A two-helix minibinder on the ribonuclease P protein: a study in side-chain choice

The target is the protein component of ribonuclease P from Candidatus Firestonebacteria; in bacteria, this protein assists a catalytic RNA that trims precursor transfer RNAs.

Target sequence: MIDSLTSNEVKKLFEKGKRIRGRDISLIIGESGSGHFRFAVLPAKVKPAVKRNAVRRAVREAVRNLREELPKKKTAAIITSEKILKKSKEEILSIVKKMFTESGLL

The binder is a minibinder of 72 residues, built around two helices joined by a loop.

Starting binder sequence: QEFMAGLSEEEALEELFQMFADRYIDILDYFDENGEPNPDNPPPFPGMSYEEIMEQLSRVFARFLDELEEQQ

The site on the target combines a greasy patch with a basic rim. Val10, Phe14, Ile28, Ala40, Leu42 and Ile79 supply the nonpolar surface, while Lys11, Arg19, Arg21, Lys45, Arg52 and Arg56 supply positive charge around it. In the starting model, the binder's first helix lays Leu13, Phe17, Phe20, Ala21, Tyr24 and Ile25 over the patch, and its Asp22 and Asp26 meet Lys45. The second helix adds Met54, Ser58, Phe61 and Leu65, with Asp66 paired to Lys11. Structures and outcomes alike are computed, not measured, so real binding may differ from what is described here. Each candidate is compared with the reference, meaning the best design so far.

The first candidate carries one edit, glutamate 14 to phenylalanine. In the starting binder, Glu14 sits on the first helix and forms a salt bridge with the target's Arg56. Against the target, the variant is predicted to perform on par with the reference, which stays unchanged. Phe14 of the binder only grazes Arg56. The salt bridge is lost at no visible cost, perhaps because a charge pair at the rim, exposed to water, contributes little.

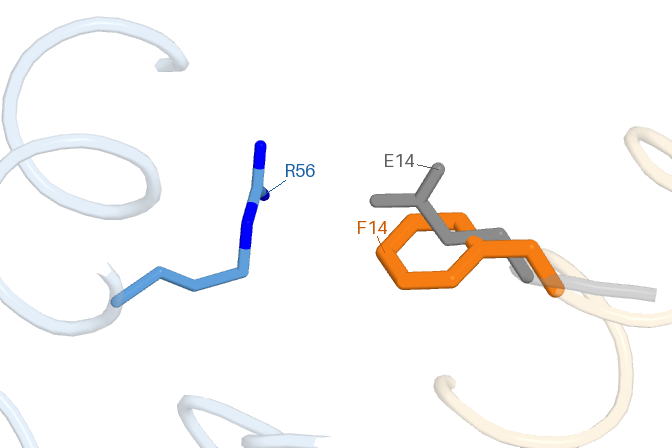
Glutamate 14 to phenylalanine beside the target's Arg56, with the old side chain in gray, the new one in orange and the target in blue. Dashes in these pictures mark polar contacts in a single prediction; only those that persist from model to model count as bonds in the text.

The next candidate pairs tyrosine 24 to phenylalanine with glutamate 69 to aspartate. Tyr24, on the first helix, lies against the target's Ser26 and Ile79; Glu69, near the end of the second, hydrogen-bonds to Ser7. The two edits together are expected to leave binding as it is, and the reference stands. Phe24 keeps both of the tyrosine's contacts, whereas Asp69 has little hold on Ser7, possibly because its side chain is shorter. The pair cannot show whether one edit offsets the other.

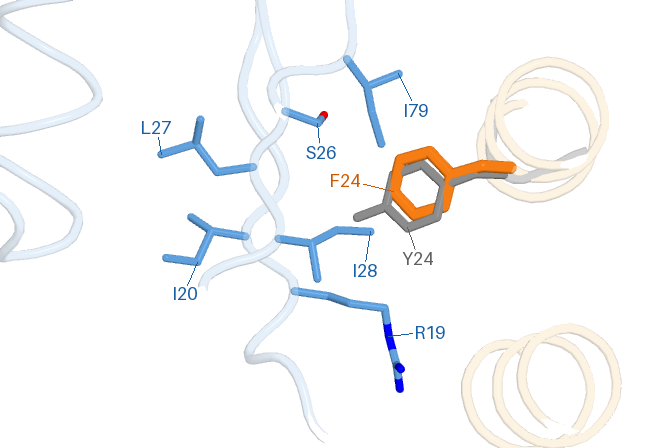
Tyrosine 24 to phenylalanine near the target's Arg19, Ser26, Ile28 and Ile79.

Three edits come together in the following candidate: glutamine 18 to alanine, methionine 54 to leucine and phenylalanine 61 to lysine. Gln18 hydrogen-bonds through its side chain to the backbone of the target's Pro43, Met54 rests on Arg19, and Phe61 covers Phe14. With these edits introduced, the predicted affinity of the binder for the target falls, and the reference is kept. The model gives no trustworthy placement, so no new contacts can be read. Putting a charged lysine where an aromatic ring met Phe14 is a plausible cause, but the trial does not separate the three.

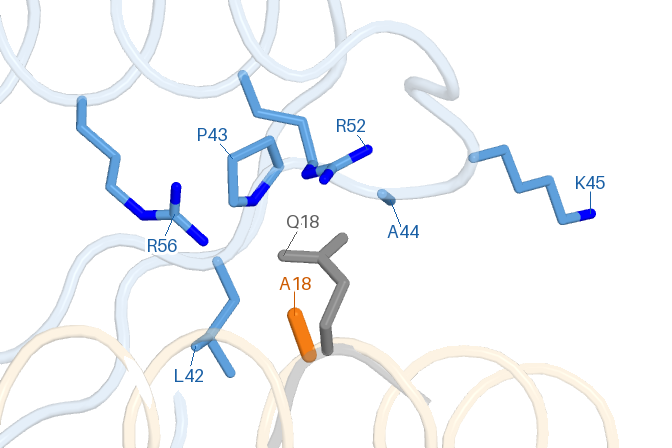
Glutamine 18 to alanine near the target's Leu42, Pro43, Arg52 and Arg56.

Another candidate combines glutamate 14 to aspartate with phenylalanine 17 to leucine. Glu14 holds its salt bridge with Arg56, and Phe17 spreads over the target's Leu5, Val10, Phe14, Ala40, Leu42 and Ala77. Modelled in complex with the target, this variant is seemingly a stronger binder, and it becomes the new reference. Asp14 retains the salt bridge, while Leu17 touches only Val10, Phe14 and Leu42. Fewer contacts accompany a better prediction, so contacts alone do not explain the gain, and neither edit can claim it.

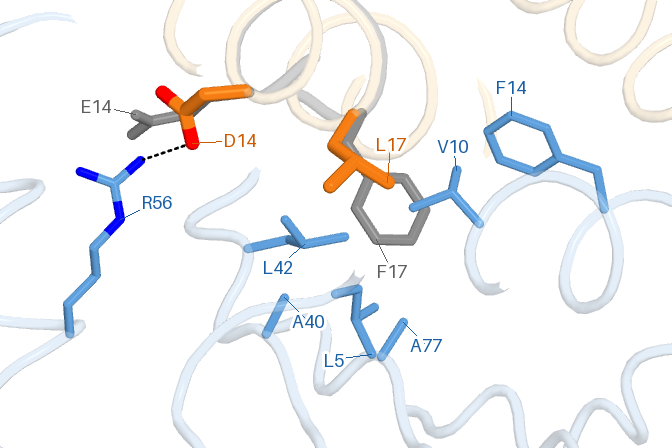
Phenylalanine 17 to leucine and glutamate 14 to aspartate, near the target's Val10, Phe14, Leu42 and Arg56.

Tyrosine 24 to phenylalanine is now tried alone on the new reference, where Tyr24 touches the target's Arg19, Ile28 and Ile79. For this variant, the predicted affinity for the target is higher than the reference's, and the edit is carried forward. Phe24 keeps those contacts and adds Ser26, while the binder's Glu55 gains a salt bridge with Arg19. Losing a hydroxyl from a mostly nonpolar pocket may help, since a polar group there must give up water.

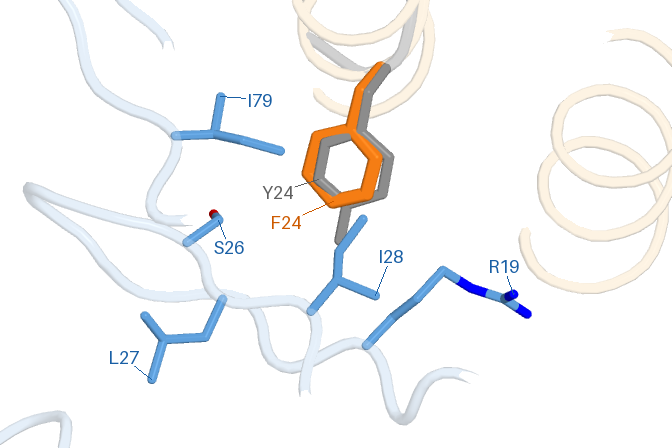
Tyrosine 24 to phenylalanine against the target's Arg19, Ser26, Ile28 and Ile79.

The next edit is serine 58 to isoleucine, on the second helix. Ser58 hydrogen-bonds through its side chain to the backbone of the target's Phe14 and also touches that residue's ring side of the site. Against the target, the variant is predicted to perform on par with the reference, which does not change. Ile58 reaches Phe14, Glu15 and Arg19 but cannot form the hydrogen bond, and the Glu55 salt bridge with Arg19 disappears. Added nonpolar contact may simply balance the lost polar ones.

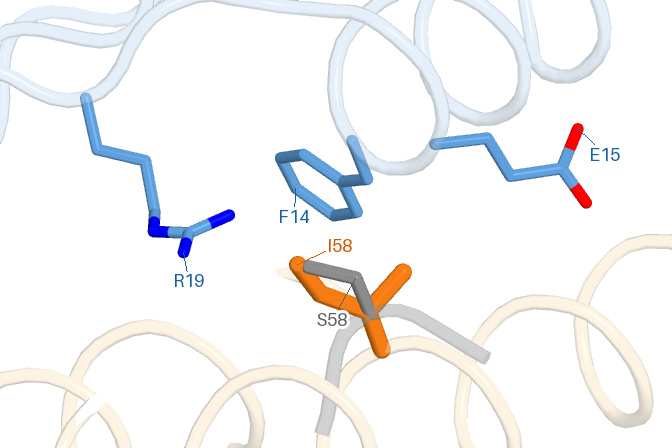
Serine 58 to isoleucine near the target's Phe14, Glu15 and Arg19.

Position 24 returns with phenylalanine 24 to leucine. The phenylalanine lies against the target's Arg19, Ser26, Ile28 and Ile79. The edit is expected to weaken binding severely, and the reference stays. The model offers no placement reliable enough to describe contacts. Leucine is nonpolar too, but smaller and without a ring, which suggests that the pocket depends on an aromatic side chain.

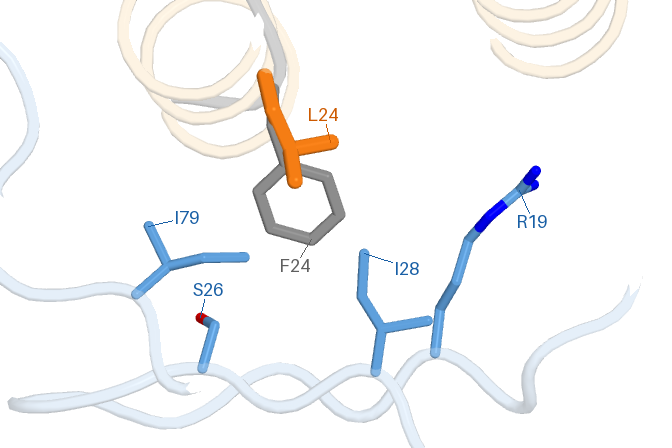
Phenylalanine 24 to leucine near the target's Arg19, Ser26, Ile28 and Ile79.

Two first-helix edits follow: aspartate 22 to leucine and leucine 28 to isoleucine. Asp22 hydrogen-bonds through its side chain to the backbone of the target's Lys45 and lies along that residue; Leu28 contacts Arg21, with its own backbone hydrogen-bonded there. With both edits introduced, the predicted affinity falls steeply, and the reference is retained. Again the predicted placement is too uncertain to interpret. Leucine 22 has neither the charge nor the hydrogen-bonding ability of aspartate, a likely handicap beside a lysine, though the second edit may share the blame.

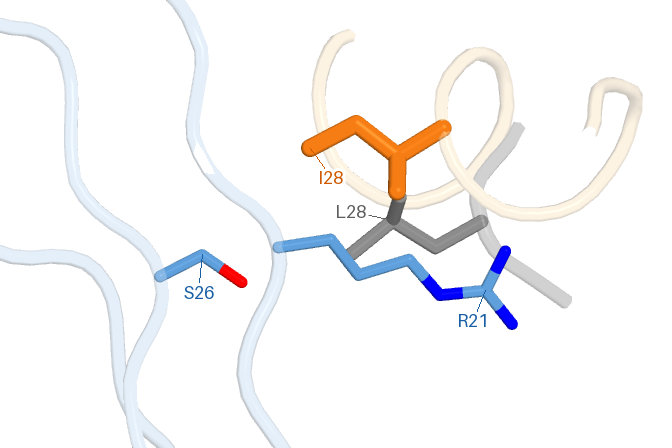
Leucine 28 to isoleucine near the target's Arg21 and Ser26.

The next candidate joins leucine 13 to glutamate with phenylalanine 20 to leucine. Leu13 covers the target's Ser7 and Val10, and Phe20 covers Phe14 and Ile28. Modelled with the target, the variant is seemingly a much weaker binder, and the reference holds. Glu13 has only a slight brush with Ser7, and Leu20 keeps Phe14 but loses Ile28. A new salt bridge between the binder's Asp14 and Arg52 does not make up for this. Both edits reduce nonpolar cover, one by adding charge and the other by removing a ring, and their shares are unknown.

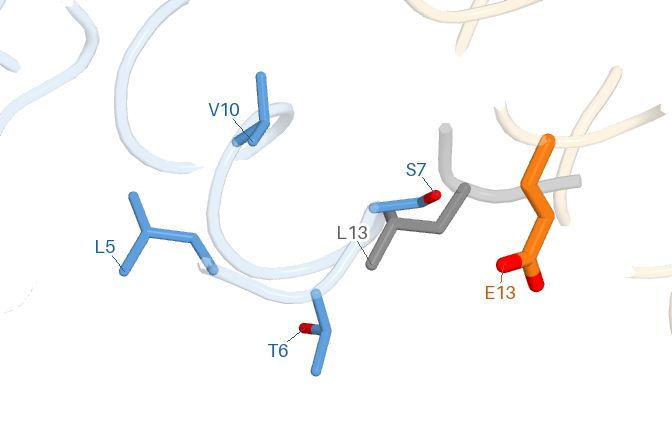
Leucine 13 to glutamate near the target's Leu5, Ser7 and Val10.

Leucine 17 to tyrosine and phenylalanine 20 to methionine are tried together next. Leu17 touches the target's Val10, Phe14 and Leu42; Phe20 again covers Phe14 and Ile28. The predicted affinity of this variant is far lower than the reference's, so neither edit is kept. The binder settles in a different pose, in which Tyr17 contacts Leu42 and Pro43 and hydrogen-bonds to the Pro43 backbone, while Met20 has no lasting contact. One new hydrogen bond seems poor payment for the lost nonpolar cover.

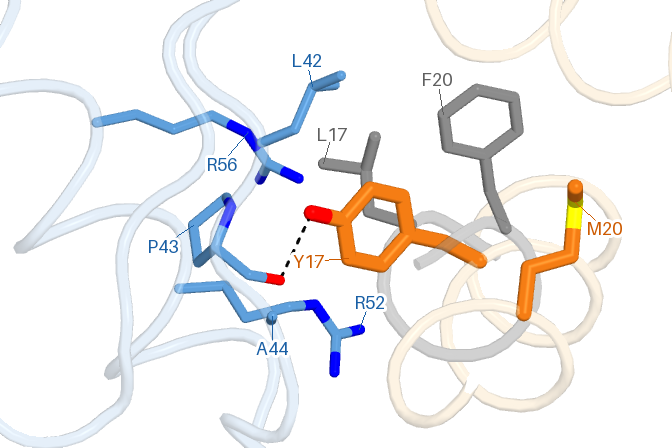
Leucine 17 to tyrosine and phenylalanine 20 to methionine near the target's Leu42, Pro43, Arg52 and Arg56, with the old binder laid onto the new pose.

Aspartate 22 to tryptophan then tests this position alone. The aspartate still has its side-chain hydrogen bond to the Lys45 backbone and its contact with that lysine. Against the target, the variant is predicted to perform far worse than the reference, which remains in place. No dependable placement emerges. Tryptophan is bulky and uncharged, so it gives up the favorable charge beside Lys45, as leucine did in the earlier pair.

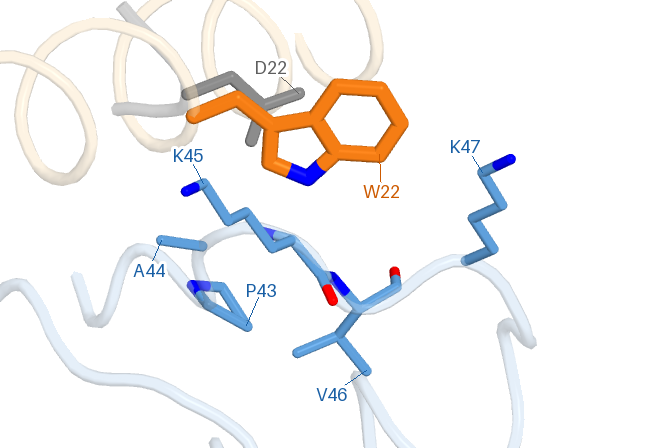
Aspartate 22 to tryptophan near the target's Pro43, Ala44 and Lys45.

A loop edit, aspartate 32 to serine, is joined by alanine 62 to isoleucine on the second helix. Asp32 hydrogen-bonds to the target's Arg21 through its backbone, and Ala62 touches Phe14. The pair is expected to improve binding, and the candidate becomes the reference. Ser32 keeps the backbone hydrogen bond, and Ile62 meets both Phe14 and Glu15. The larger nonpolar side chain offers a reasonable explanation, although the serine's part is not isolated and some contacts elsewhere, including the Glu55 salt bridge with Arg19, are lost.

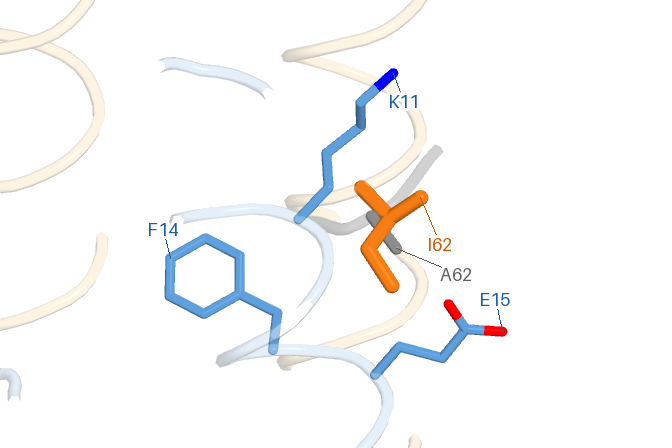
Alanine 62 to isoleucine near the target's Lys11, Phe14 and Glu15.

Leucine 17 to tyrosine reappears, now with serine 58 to isoleucine. In the current reference, Leu17 touches the target's Val10 and Leu42, and Ser58 keeps its side-chain hydrogen bond to the Phe14 backbone. With the two edits introduced, the predicted affinity falls, and the reference is unchanged. The pose shifts: Tyr17 finds no stable contact, while Ile58 touches Ser7, Val10, Lys11 and Phe14. Since isoleucine 58 alone was predicted to be neutral in an earlier reference, suspicion leans toward the more polar tyrosine, without proof.

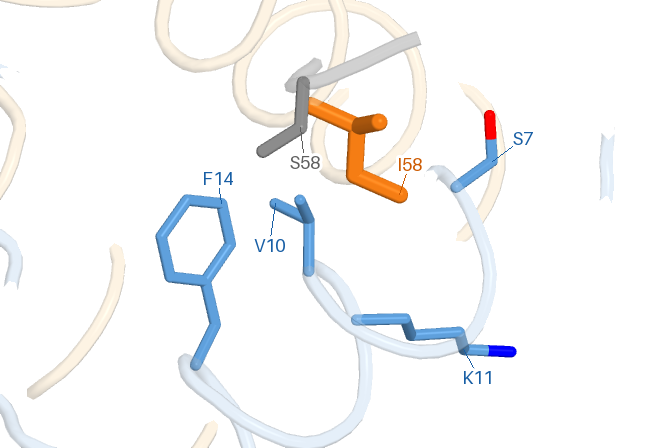
Serine 58 to isoleucine near the target's Ser7, Val10, Lys11 and Phe14, with the old binder laid onto the new pose.

The next candidate has three edits: leucine 13 to glutamine, methionine 54 to leucine and serine 58 to isoleucine. Leu13 touches the target's Ser7, Met54 touches Arg19, and Ser58 hydrogen-bonds to the Phe14 backbone. Modelled with the target, the variant is seemingly a far weaker binder, and the reference persists. Leu54 still meets Arg19 and Ile58 still meets Phe14, but Gln13 makes only marginal contact with Leu5, Ser7 and Val10. A polar side chain at 13 may be unfavorable, yet the drop belongs to the trio.

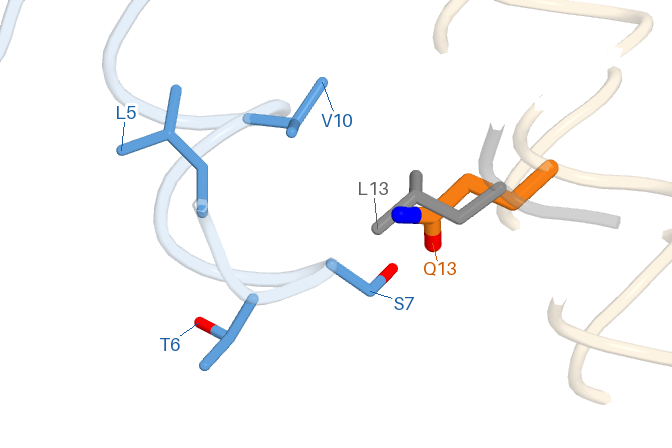
Leucine 13 to glutamine near the target's Leu5, Ser7 and Val10.

Glutamine 18 to alanine is next combined with aspartate 29 to glutamate and tyrosine 50 to glutamate. Gln18 now hydrogen-bonds to and lies against the target's Arg52; Asp29 and Tyr50 have no steady partner. The predicted affinity of this variant is similar to the reference's, and the reference is not replaced. Ala18 is nearly free of contact, Glu29 remains without one, and Glu50 forms a salt bridge with Arg21, while Ser32 loses its backbone hydrogen bond to that arginine. Polar gains and losses may cancel.

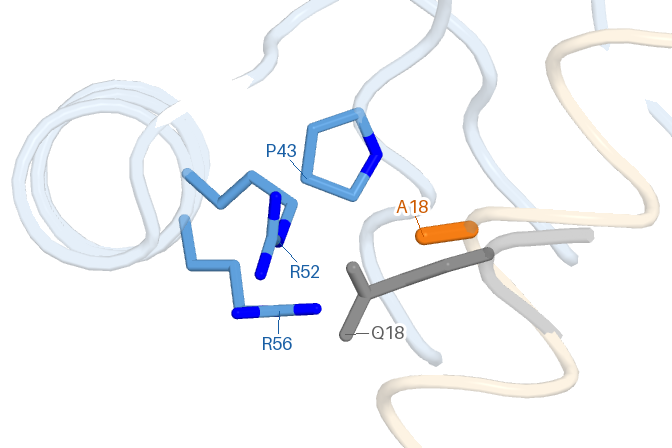
Glutamine 18 to alanine near the target's Pro43, Arg52 and Arg56.

Glutamine 18 to alanine is then joined by isoleucine 27 to valine and leucine 65 to isoleucine. Gln18 has the same Arg52 contacts as before, Ile27 touches nothing steadily, and Leu65 covers the target's Val10, Lys11 and Phe14. Against the target, the variant is predicted to perform better than the reference and takes its place. Ile65 keeps its contacts and adds Ser7, Ala18 makes only slight ones, and Val27 still has none. The binder's Glu15 gains a salt bridge with Arg52. The better fit of Ile65 may contribute, but the edits are not separated.

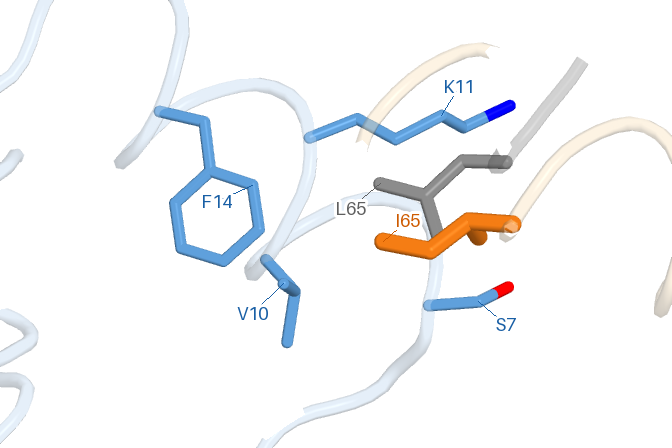
Leucine 65 to isoleucine near the target's Ser7, Val10, Lys11 and Phe14.

Two histidines enter together: phenylalanine 24 to histidine and serine 58 to histidine. Phe24 rests on the target's Arg19, Ser26, Ile28 and Ile79, and Ser58 hydrogen-bonds to the Phe14 backbone. The pair is expected to weaken binding greatly, and the reference stands. The pose shifts, and neither histidine keeps a steady contact. Histidine has a ring but is more polar than phenylalanine, which may not suit the pocket around Ile28 and Ile79; the effect of histidine 58 remains unresolved.

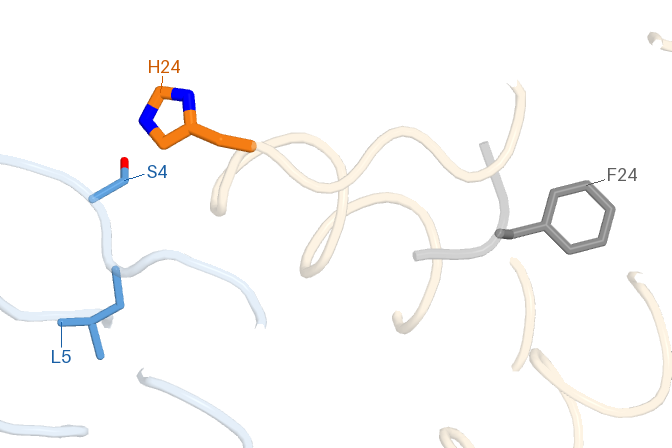
Phenylalanine 24 to histidine near the target's Ser4 and Leu5, with the old binder laid onto the new pose.

The overall best is therefore the candidate with alanine 18, valine 27 and isoleucine 65, built on the earlier accepted edits. It is predicted to bind far better than the starting design.

Final binder sequence: QEFMAGLSEEEALDELLAMFADRFIDVLDYFSENGEPNPDNPPPFPGMSYEEIMEQLSRVFIRFIDELEEQQ

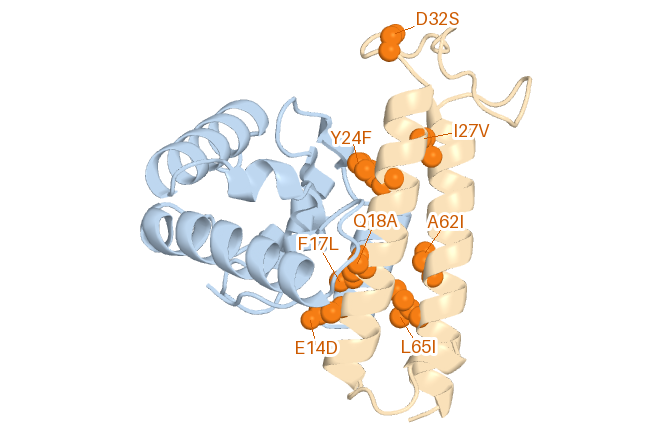
The whole final complex, with the target in pale blue, the binder in pale orange and the side chains that differ from the start as orange spheres.

For this target, the predictions favor a binder with a nonpolar core and acidic groups placed to meet the basic rim. Position 24 gives the clearest lesson: phenylalanine is preferred to tyrosine, and leucine alone is predicted to be far worse. Histidine fares badly too, though in company. Position 22 favors aspartate beside Lys45; tryptophan alone, and leucine with a second edit, are both predicted to be much worse. Leucine suits position 17, where tyrosine appears only in losing combinations. Positions 13 and 20 seem to want leucine and phenylalanine, with the reservation that their replacements were never tested alone.

On the second helix, isoleucines at 62 and 65 accompany predicted gains over Phe14 and its neighbors, but each arrived with other edits. Serine 58 can hydrogen-bond to the Phe14 backbone, yet isoleucine there is predicted to be neutral by itself. Phenylalanine 61 is best kept until a lone edit says otherwise. Not every polar contact matters equally: the salt bridge at 14 can be lost without predicted harm, and alanine at 18 is compatible with a better design. The predictions thus advise filling the patch around Phe14, Ile28, Leu42 and Ile79 with well-fitted nonpolar side chains, keeping acids near Lys45, and avoiding polar or charged replacements within that core.